The target is a pentacotripeptide-repeat region of a PRORP domain-containing protein from Pentapetalae.

Target sequence: MVERGLTPNFTTYNIMLKGYFRAGQINEAWDFFLKMKKRKCEIDVVTYATVIHGLGVAGEIKRARKVFDQMVKEGVLPSVPTYNALIQVLYKKDNVDNAILVFEEMVKMGYVPNSTAYNLVIRGLCHAGEMQRALAFTERMKYDECKANVQTYNILISLDQWDSSSYL

Starting minibinder: SEEIEYLKQELSEAQKELNDVFDEIDYLEEFGGDGESSEELAAKKARNQEIVNRILYLKRMIRELQQQQ

The predicted pose of the binder on its target:
């Protein structure tokens, strides 16, 4: 933590923020992020993605969503990794349909989802026991110039509830 | 049966671990740094495959026991 009144460069800020999240110090990371915003430090898409991902790992779903919404409101353009961080947060804690809504928002904004984005949605659908929808998303990957990969197949064969029993 | 319930518990735990490993792989692919993360990524992918194989084994065992009635 920088307490001596020195003006650290932007790389130092991002490193400290990542350090707080990695150490599991969620409240400290949040307070530091708020201080960065109040000081009008350079806050770019990387910083927002770091906060969204870190909050998501910590299970802070509502806060991660609020950060994403604030990012857009302030005119900072999200990236595919930023959307993926939010999708991951939503499928783990919330209804998979909310994760899909974010996925579709990304598409509407002109982004092409990558394999990570598809696999996050597919995992969420498998977790919810919705295997037909998971397979439909797997077929959709072909149209977006991303190929089903080993991870995609491992998700489908490992989390598949196809055998007539719901194990979720 | 008690044996089926034990296997279902093991399956659930393996599936949870698999999701955690997927999350770690996603993080390393999206935000991983330099060459150090390449070795960690390979190790996580290997662990992922180990868990997949265990899940398939558990699913087969449960299915076979259920068919014995």
């Amino acid at each position: 933590m920088v307490e001596r009144g020195l003006t650290p460069n932007f790389t130092t800020y991002n490193i400290m923020l990542k350090g707080y999240f990695r150490a599991g110090q969620i409240n400290e990371a949040w307070d530091f992020f708020l201080k960065m915003k109040k000081r009008k430090c350079e806050i770019d898409v990387v910083t927002y993605a770091t906060v969204i991902h870190g909050l998501g790992v910590a299970g802070e779903i509502k806060r991660a969503r609020k950060v994403f919404d604030q990012m857009v409101k302030e005119g900072v353009l999200p990236s595919v990794p930023t959307y993926n961080a939010l999708i991951q947060v939503l499928y783990k804690k919330d209804n998979v349909d909310n994760a899909i809504l974010v996925f579709e928002e990304m598409v509407k904004m002109g982004y092409v989802p990558n394999s990570t984005a598809y696999n996050l949605v597919i995992r969420g659908l498998c977790h919810a026991g919705e295997m037909q929808r998971a397979l439909a998303f797997t077929e959709r990957m072909k149209y977006d110039e991303c190929k089903a990969n080993v991870q995609t197949y491992n998700i489908l064969i490992s989390l598949d509830q196809w055998d007539s029993s719901s194990y979720l | 049966s008690e044996e089926i319930e034990y296997l279902k518990q093991e399956l659930s735990e393996a599936q949870k671990e698999l999701n955690d490993v997927f999350d770690e792989i996603d993080y390393l692919e999206e935000f991983g740094g330099d060459g150090e993360s390449s070795e960690e990524l390979a190790a996580k992918k290997a662990r992922n495959q180990e868990i997949v194989n265990r899940i398939l084994y558990l699913k087969r065992m449960i299915r076979e026991l259920q068919q014995q009635q």

All structures and binding effects here are computed rather than measured, so they may be mistaken.

## Mutant 1: Q15I

Q: In the binder's first helix, Q15 hydrogen-bonds to the backbone of target S158 and rests against L159. What does Q15I do?

A: Predicted affinity increases, making this the incumbent, the design that later mutants build on. Isoleucine keeps the target L159 contact without the hydrogen bond, and binder N19 gains a bond to target H127. A compact, nonpolar side chain seems to suit this spot.

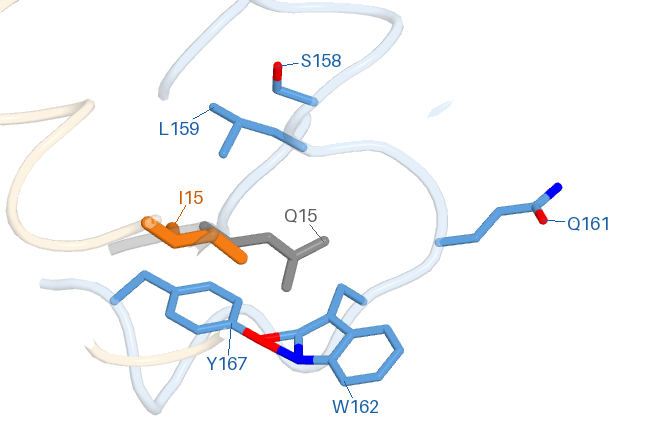
Q15I near target S158 and L159, with the old side chain gray, the new one orange and target residues blue. Here and below, any dashes link polar atoms that lie close in one sampled model; a bond that most other predictions lack is treated as absent in the text.

## Mutant 2: I15F and L28K

Q: Binder I15 touches target L159, while L28, further along the helix, grazes target R22. How do I15F and L28K fare together?

A: They are predicted to diminish binding, and the incumbent stays. The binder cannot be placed reliably, so contacts offer no explanation and neither mutation can be singled out.

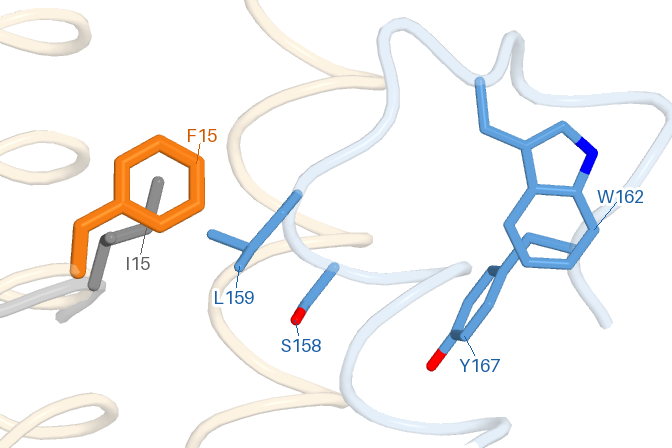
I15F beside target S158, L159, W162 and Y167.

## Mutant 3: E30M

Q: Late in the first helix, E30 lies against target P81 and T116 and hydrogen-bonds to N114 and T116. What comes of E30M?

A: It is predicted to boost binding and joins the incumbent. Methionine settles against target N84 and A85, while binder E29 takes over the bond to target T116. A flexible, uncharged side chain probably fits this helical surface at less cost than burying a carboxylate.

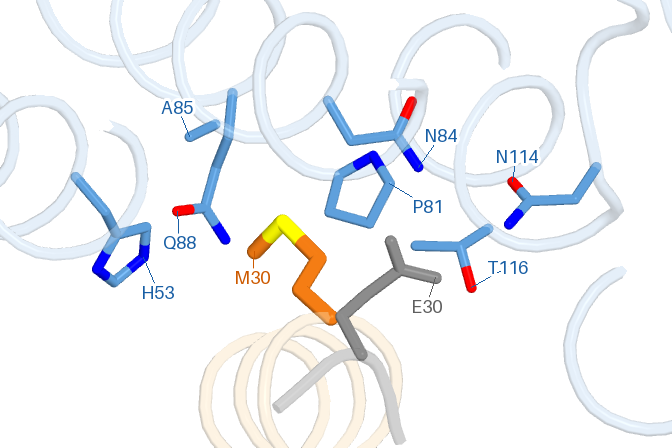
E30M among target P81, N84, A85, N114 and T116.

## Mutant 4: E29H

Q: Binder E29 now hydrogen-bonds to target T116. Does E29H change anything?

A: Predicted affinity is about the same, so E29 stays. Histidine makes the same bond, suggesting that a polar partner suffices here without a negative charge.

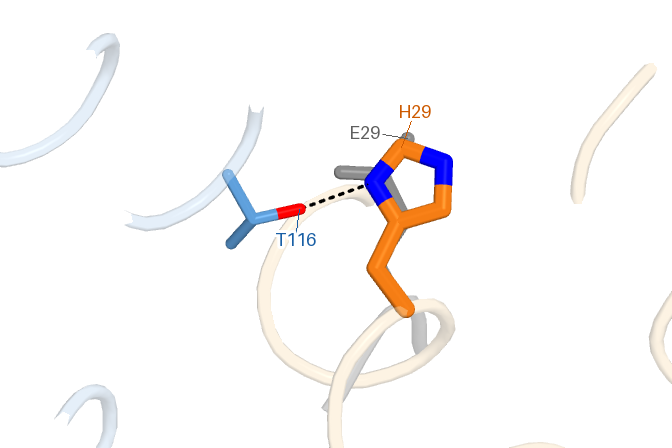
E29H next to target T116.

## Mutant 5: F22L and M30E

Q: Midway along the first helix, F22 contacts target R123, N154 and I155, while binder M30 meets target N84 and A85. What happens with F22L and M30E?

A: Predicted affinity decreases sharply, and both are dropped. No dependable binding arrangement emerges. Undoing the earlier methionine gain and removing an aromatic ring could each contribute, but this mutant cannot separate them.

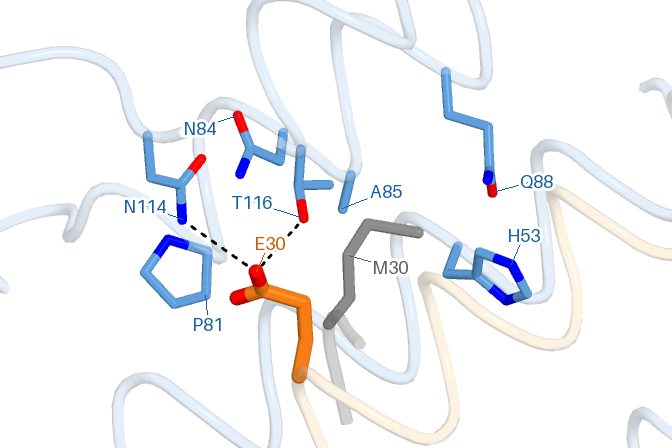
M30E near target P81, N84, A85 and T116.

## Mutant 6: F31L

Q: At the end of the first helix, F31 nestles against target A49, T50 and H53, with a backbone hydrogen bond to target K18. How does F31L fare?

A: It is predicted to diminish binding greatly, so F31 remains. Leucine touches only target K18 and leaves the helical patch. The broad ring apparently covers a surface that a smaller, branched hydrophobe cannot.

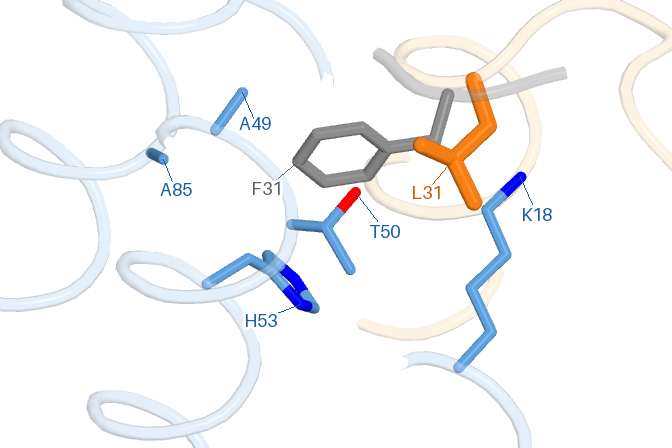
F31L with target K18, A49, T50 and H53.

## Mutant 7: F22I

Q: Binder F22 sits against target R123, N154 and I155. What does F22I do alone?

A: Predicted affinity decreases steeply, and the incumbent stands. There is no trustworthy model of the new contacts, but hydrophobicity alone seems insufficient. The ring's reach and flat face may be what matters.

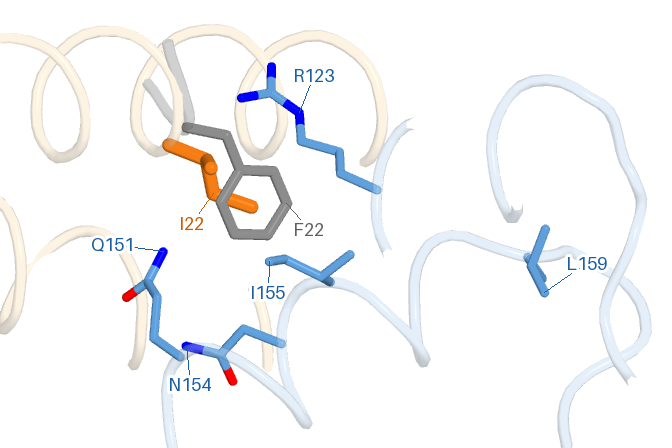
F22I among target R123, Q151, N154 and I155.

## Mutant 8: I62L

Q: In the binder's second helix, I62 leans on target Y167. What about I62L?

A: Predicted binding holds steady, and the mutation is not kept. Leucine also meets the tyrosine, so the branching of this side chain seems unimportant.

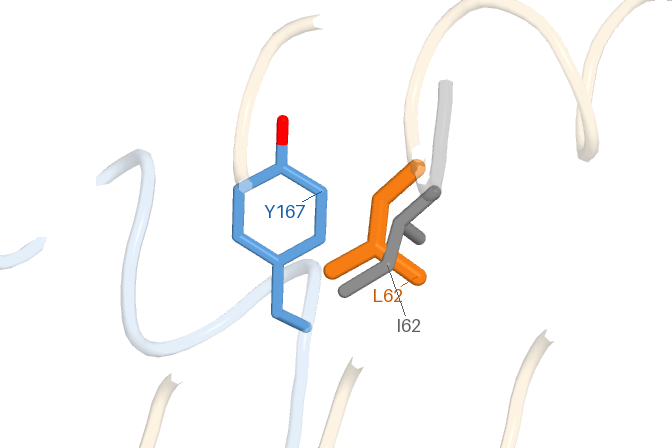
I62L beside target Y167.

## Mutant 9: N19A and F22E

Q: Binder N19 hydrogen-bonds to target H127, and binder F22 spans target R123, N154 and I155. What follows from N19A with F22E?

A: The pair is predicted to diminish binding and is discarded. Alanine makes no lasting contact. Glutamate forms a salt bridge with target R123 but abandons N154 and I155, and binder D23 loses its own bridge to that arginine. The new charge pair may merely replace an old one, though either mutation could be responsible.

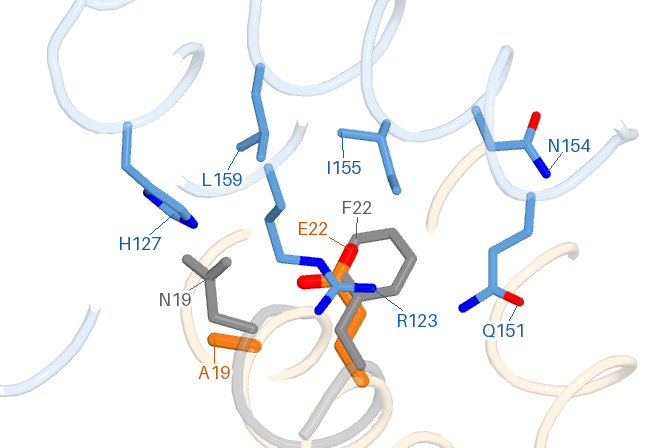
F22E and N19A near target R123, H127, N154 and I155.

## Mutant 10: R63V

Q: Late in the second helix, R63 forms a salt bridge with target D163. What is the effect of R63V?

A: There is little change in predicted affinity, and R63 stays. Valine has no stable target contact, so the bridge appears dispensable, as water-exposed charge pairs often are.

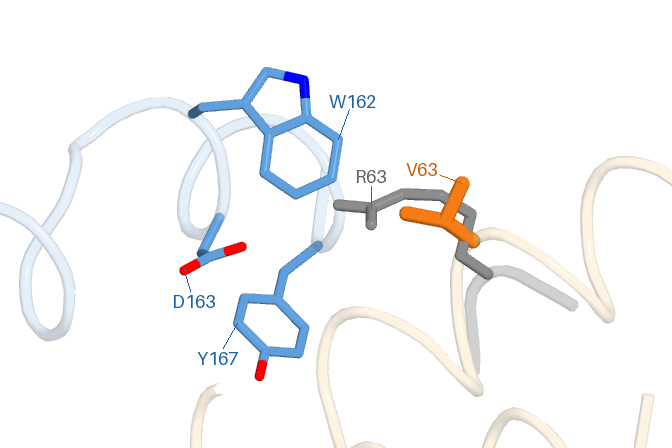
R63V with target W162, D163 and Y167.

## Mutant 11: Q66I

Q: Near the binder's C-terminus, Q66 just brushes target Y167. How does Q66I do?

A: Predicted binding is essentially unchanged, as is the incumbent. Isoleucine also only skims the tyrosine, probably burying too little surface to matter.

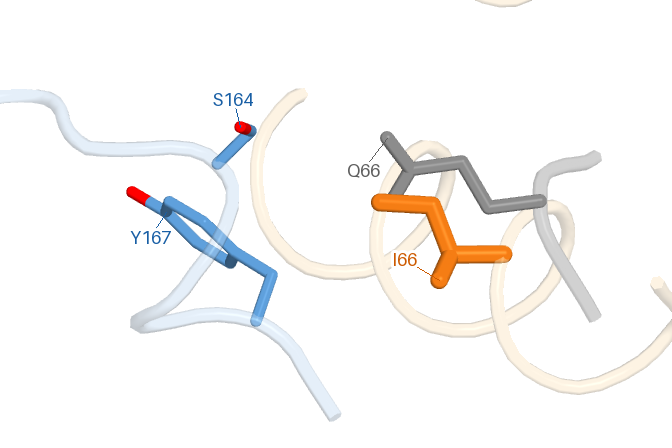
Q66I near target S164 and Y167.

## Mutant 12: D23E

Q: In the first helix, D23 forms salt bridges with target K92 and R123. What happens with D23E?

A: Predicted affinity decreases, so D23 is retained. Glutamate keeps target K92 but loses R123. Its extra methylene likely moves the charge away from where both partners can share it.

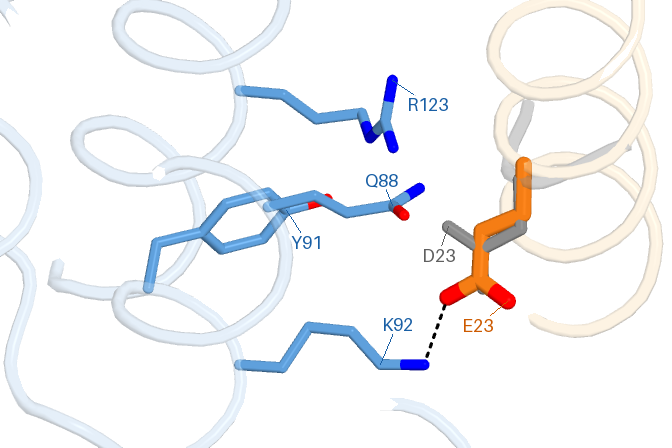
D23E among target Q88, Y91, K92 and R123.

## Mutant 13: L18M and N19D

Q: Binder L18 lightly touches target S158 and L159, and its neighbor N19 hydrogen-bonds to target H127. What do L18M and N19D do?

A: Together they are predicted to boost binding, and both enter the incumbent. Methionine lies snugly against target S158 and L159, while aspartate keeps the H127 bond and adds a salt bridge to target R123. Closer packing and charge complementarity are both plausible causes, and neither is tested alone.

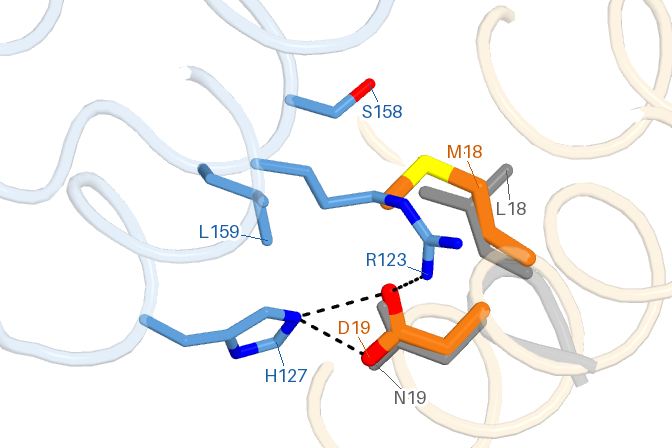
N19D and L18M with target R123, H127, S158 and L159.

## Mutant 14: I15Q

Q: Binder I15 now makes only glancing contact with target H127, S158 and L159. What does the reversal I15Q do?

A: It is predicted to diminish binding substantially, so I15 stays. Glutamine regains its bond to the target S158 backbone, while distant binder F31 loses touch with target K18. The bond may not repay the cost of stripping water from an amide, though local contacts hardly explain so large an effect.

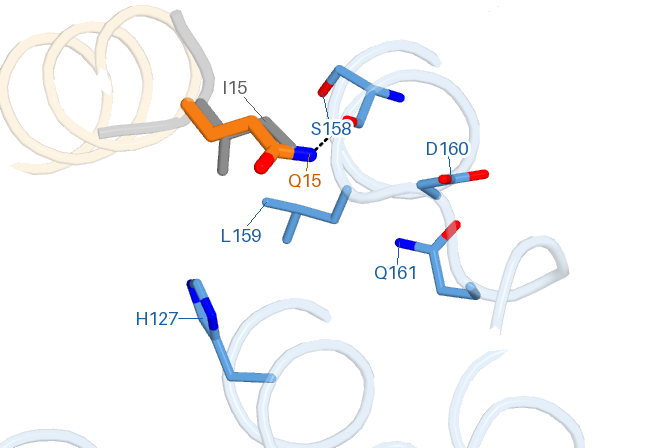
I15Q beside target H127, S158 and L159.

## Mutant 15: Q66E

Q: Binder Q66 now grazes target L168. Does Q66E make a difference?

A: Predicted affinity stays about level, and Q66 remains. Glutamate finds no steady partner, consistent with a position at the interface's fringe.

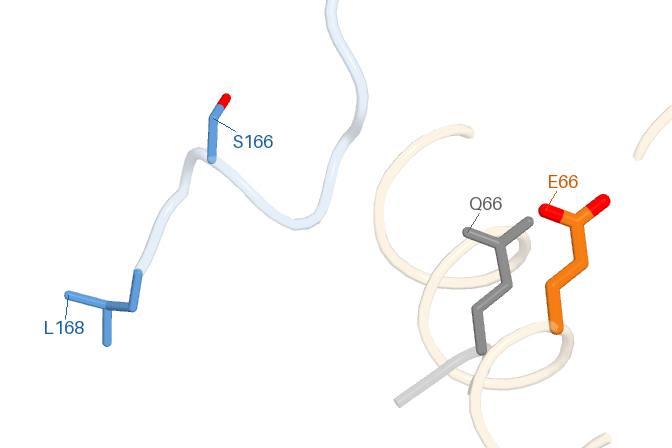
Q66E near target S166 and L168.

## Mutant 16: I55S

Q: In the second helix, I55 presses against target S158. What results from I55S?

A: Predicted affinity decreases markedly, and the incumbent is kept. Serine scarcely reaches target S158. Binder V52 also loses contact with target I157, and binder K59 loses its bond to the target D160 backbone. Isoleucine's bulk probably helps seat this stretch of helix.

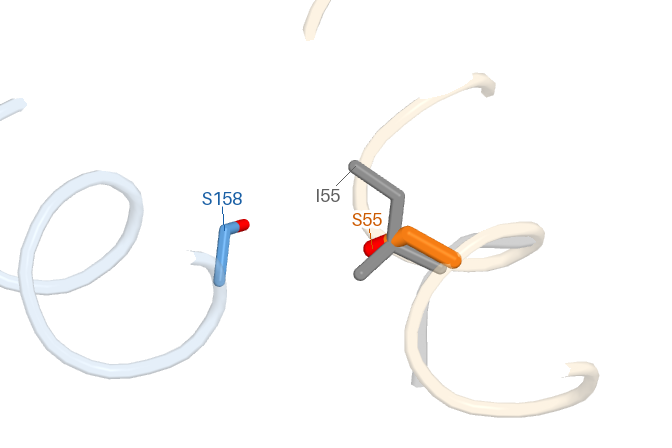
I55S next to target S158.

## What this target wants

The best design carries Q15I, L18M, N19D and E30M, and its predicted binding is far better than the starting design's.

Final sequence: SEEIEYLKQELSEAIKEMDDVFDEIDYLEMFGGDGESSEELAAKKARNQEIVNRILYLKRMIRELQQQQ

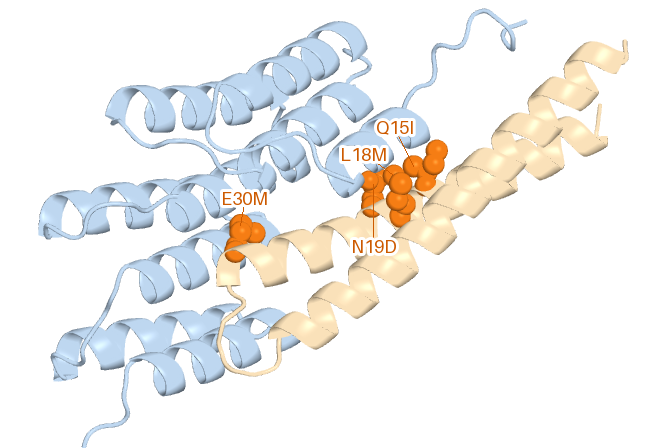
The final complex, with the target pale blue, the binder pale orange and the mutated side chains as orange spheres.

The predictions favor phenylalanine at binder positions 22 and 31, the first against target R123, Q151 and I155, the second over target A49, T50 and H53. They also favor aspartates around target R123: binder D23 reaches target K92 as well, D26 is present throughout but untested, and D19 helps at least when paired with M18. Nonpolar side chains complete the preferred interface, with methionine at 30 against target N84 and A85, and isoleucines at 15 and 55 near target S158.

The predictions argue against replacing either ring with a branched aliphatic side chain, lengthening the acid at 23, or putting glutamine at 15 or serine at 55. Binder positions 29, 62, 63 and 66 tolerate the substitutions tried but gain nothing from them.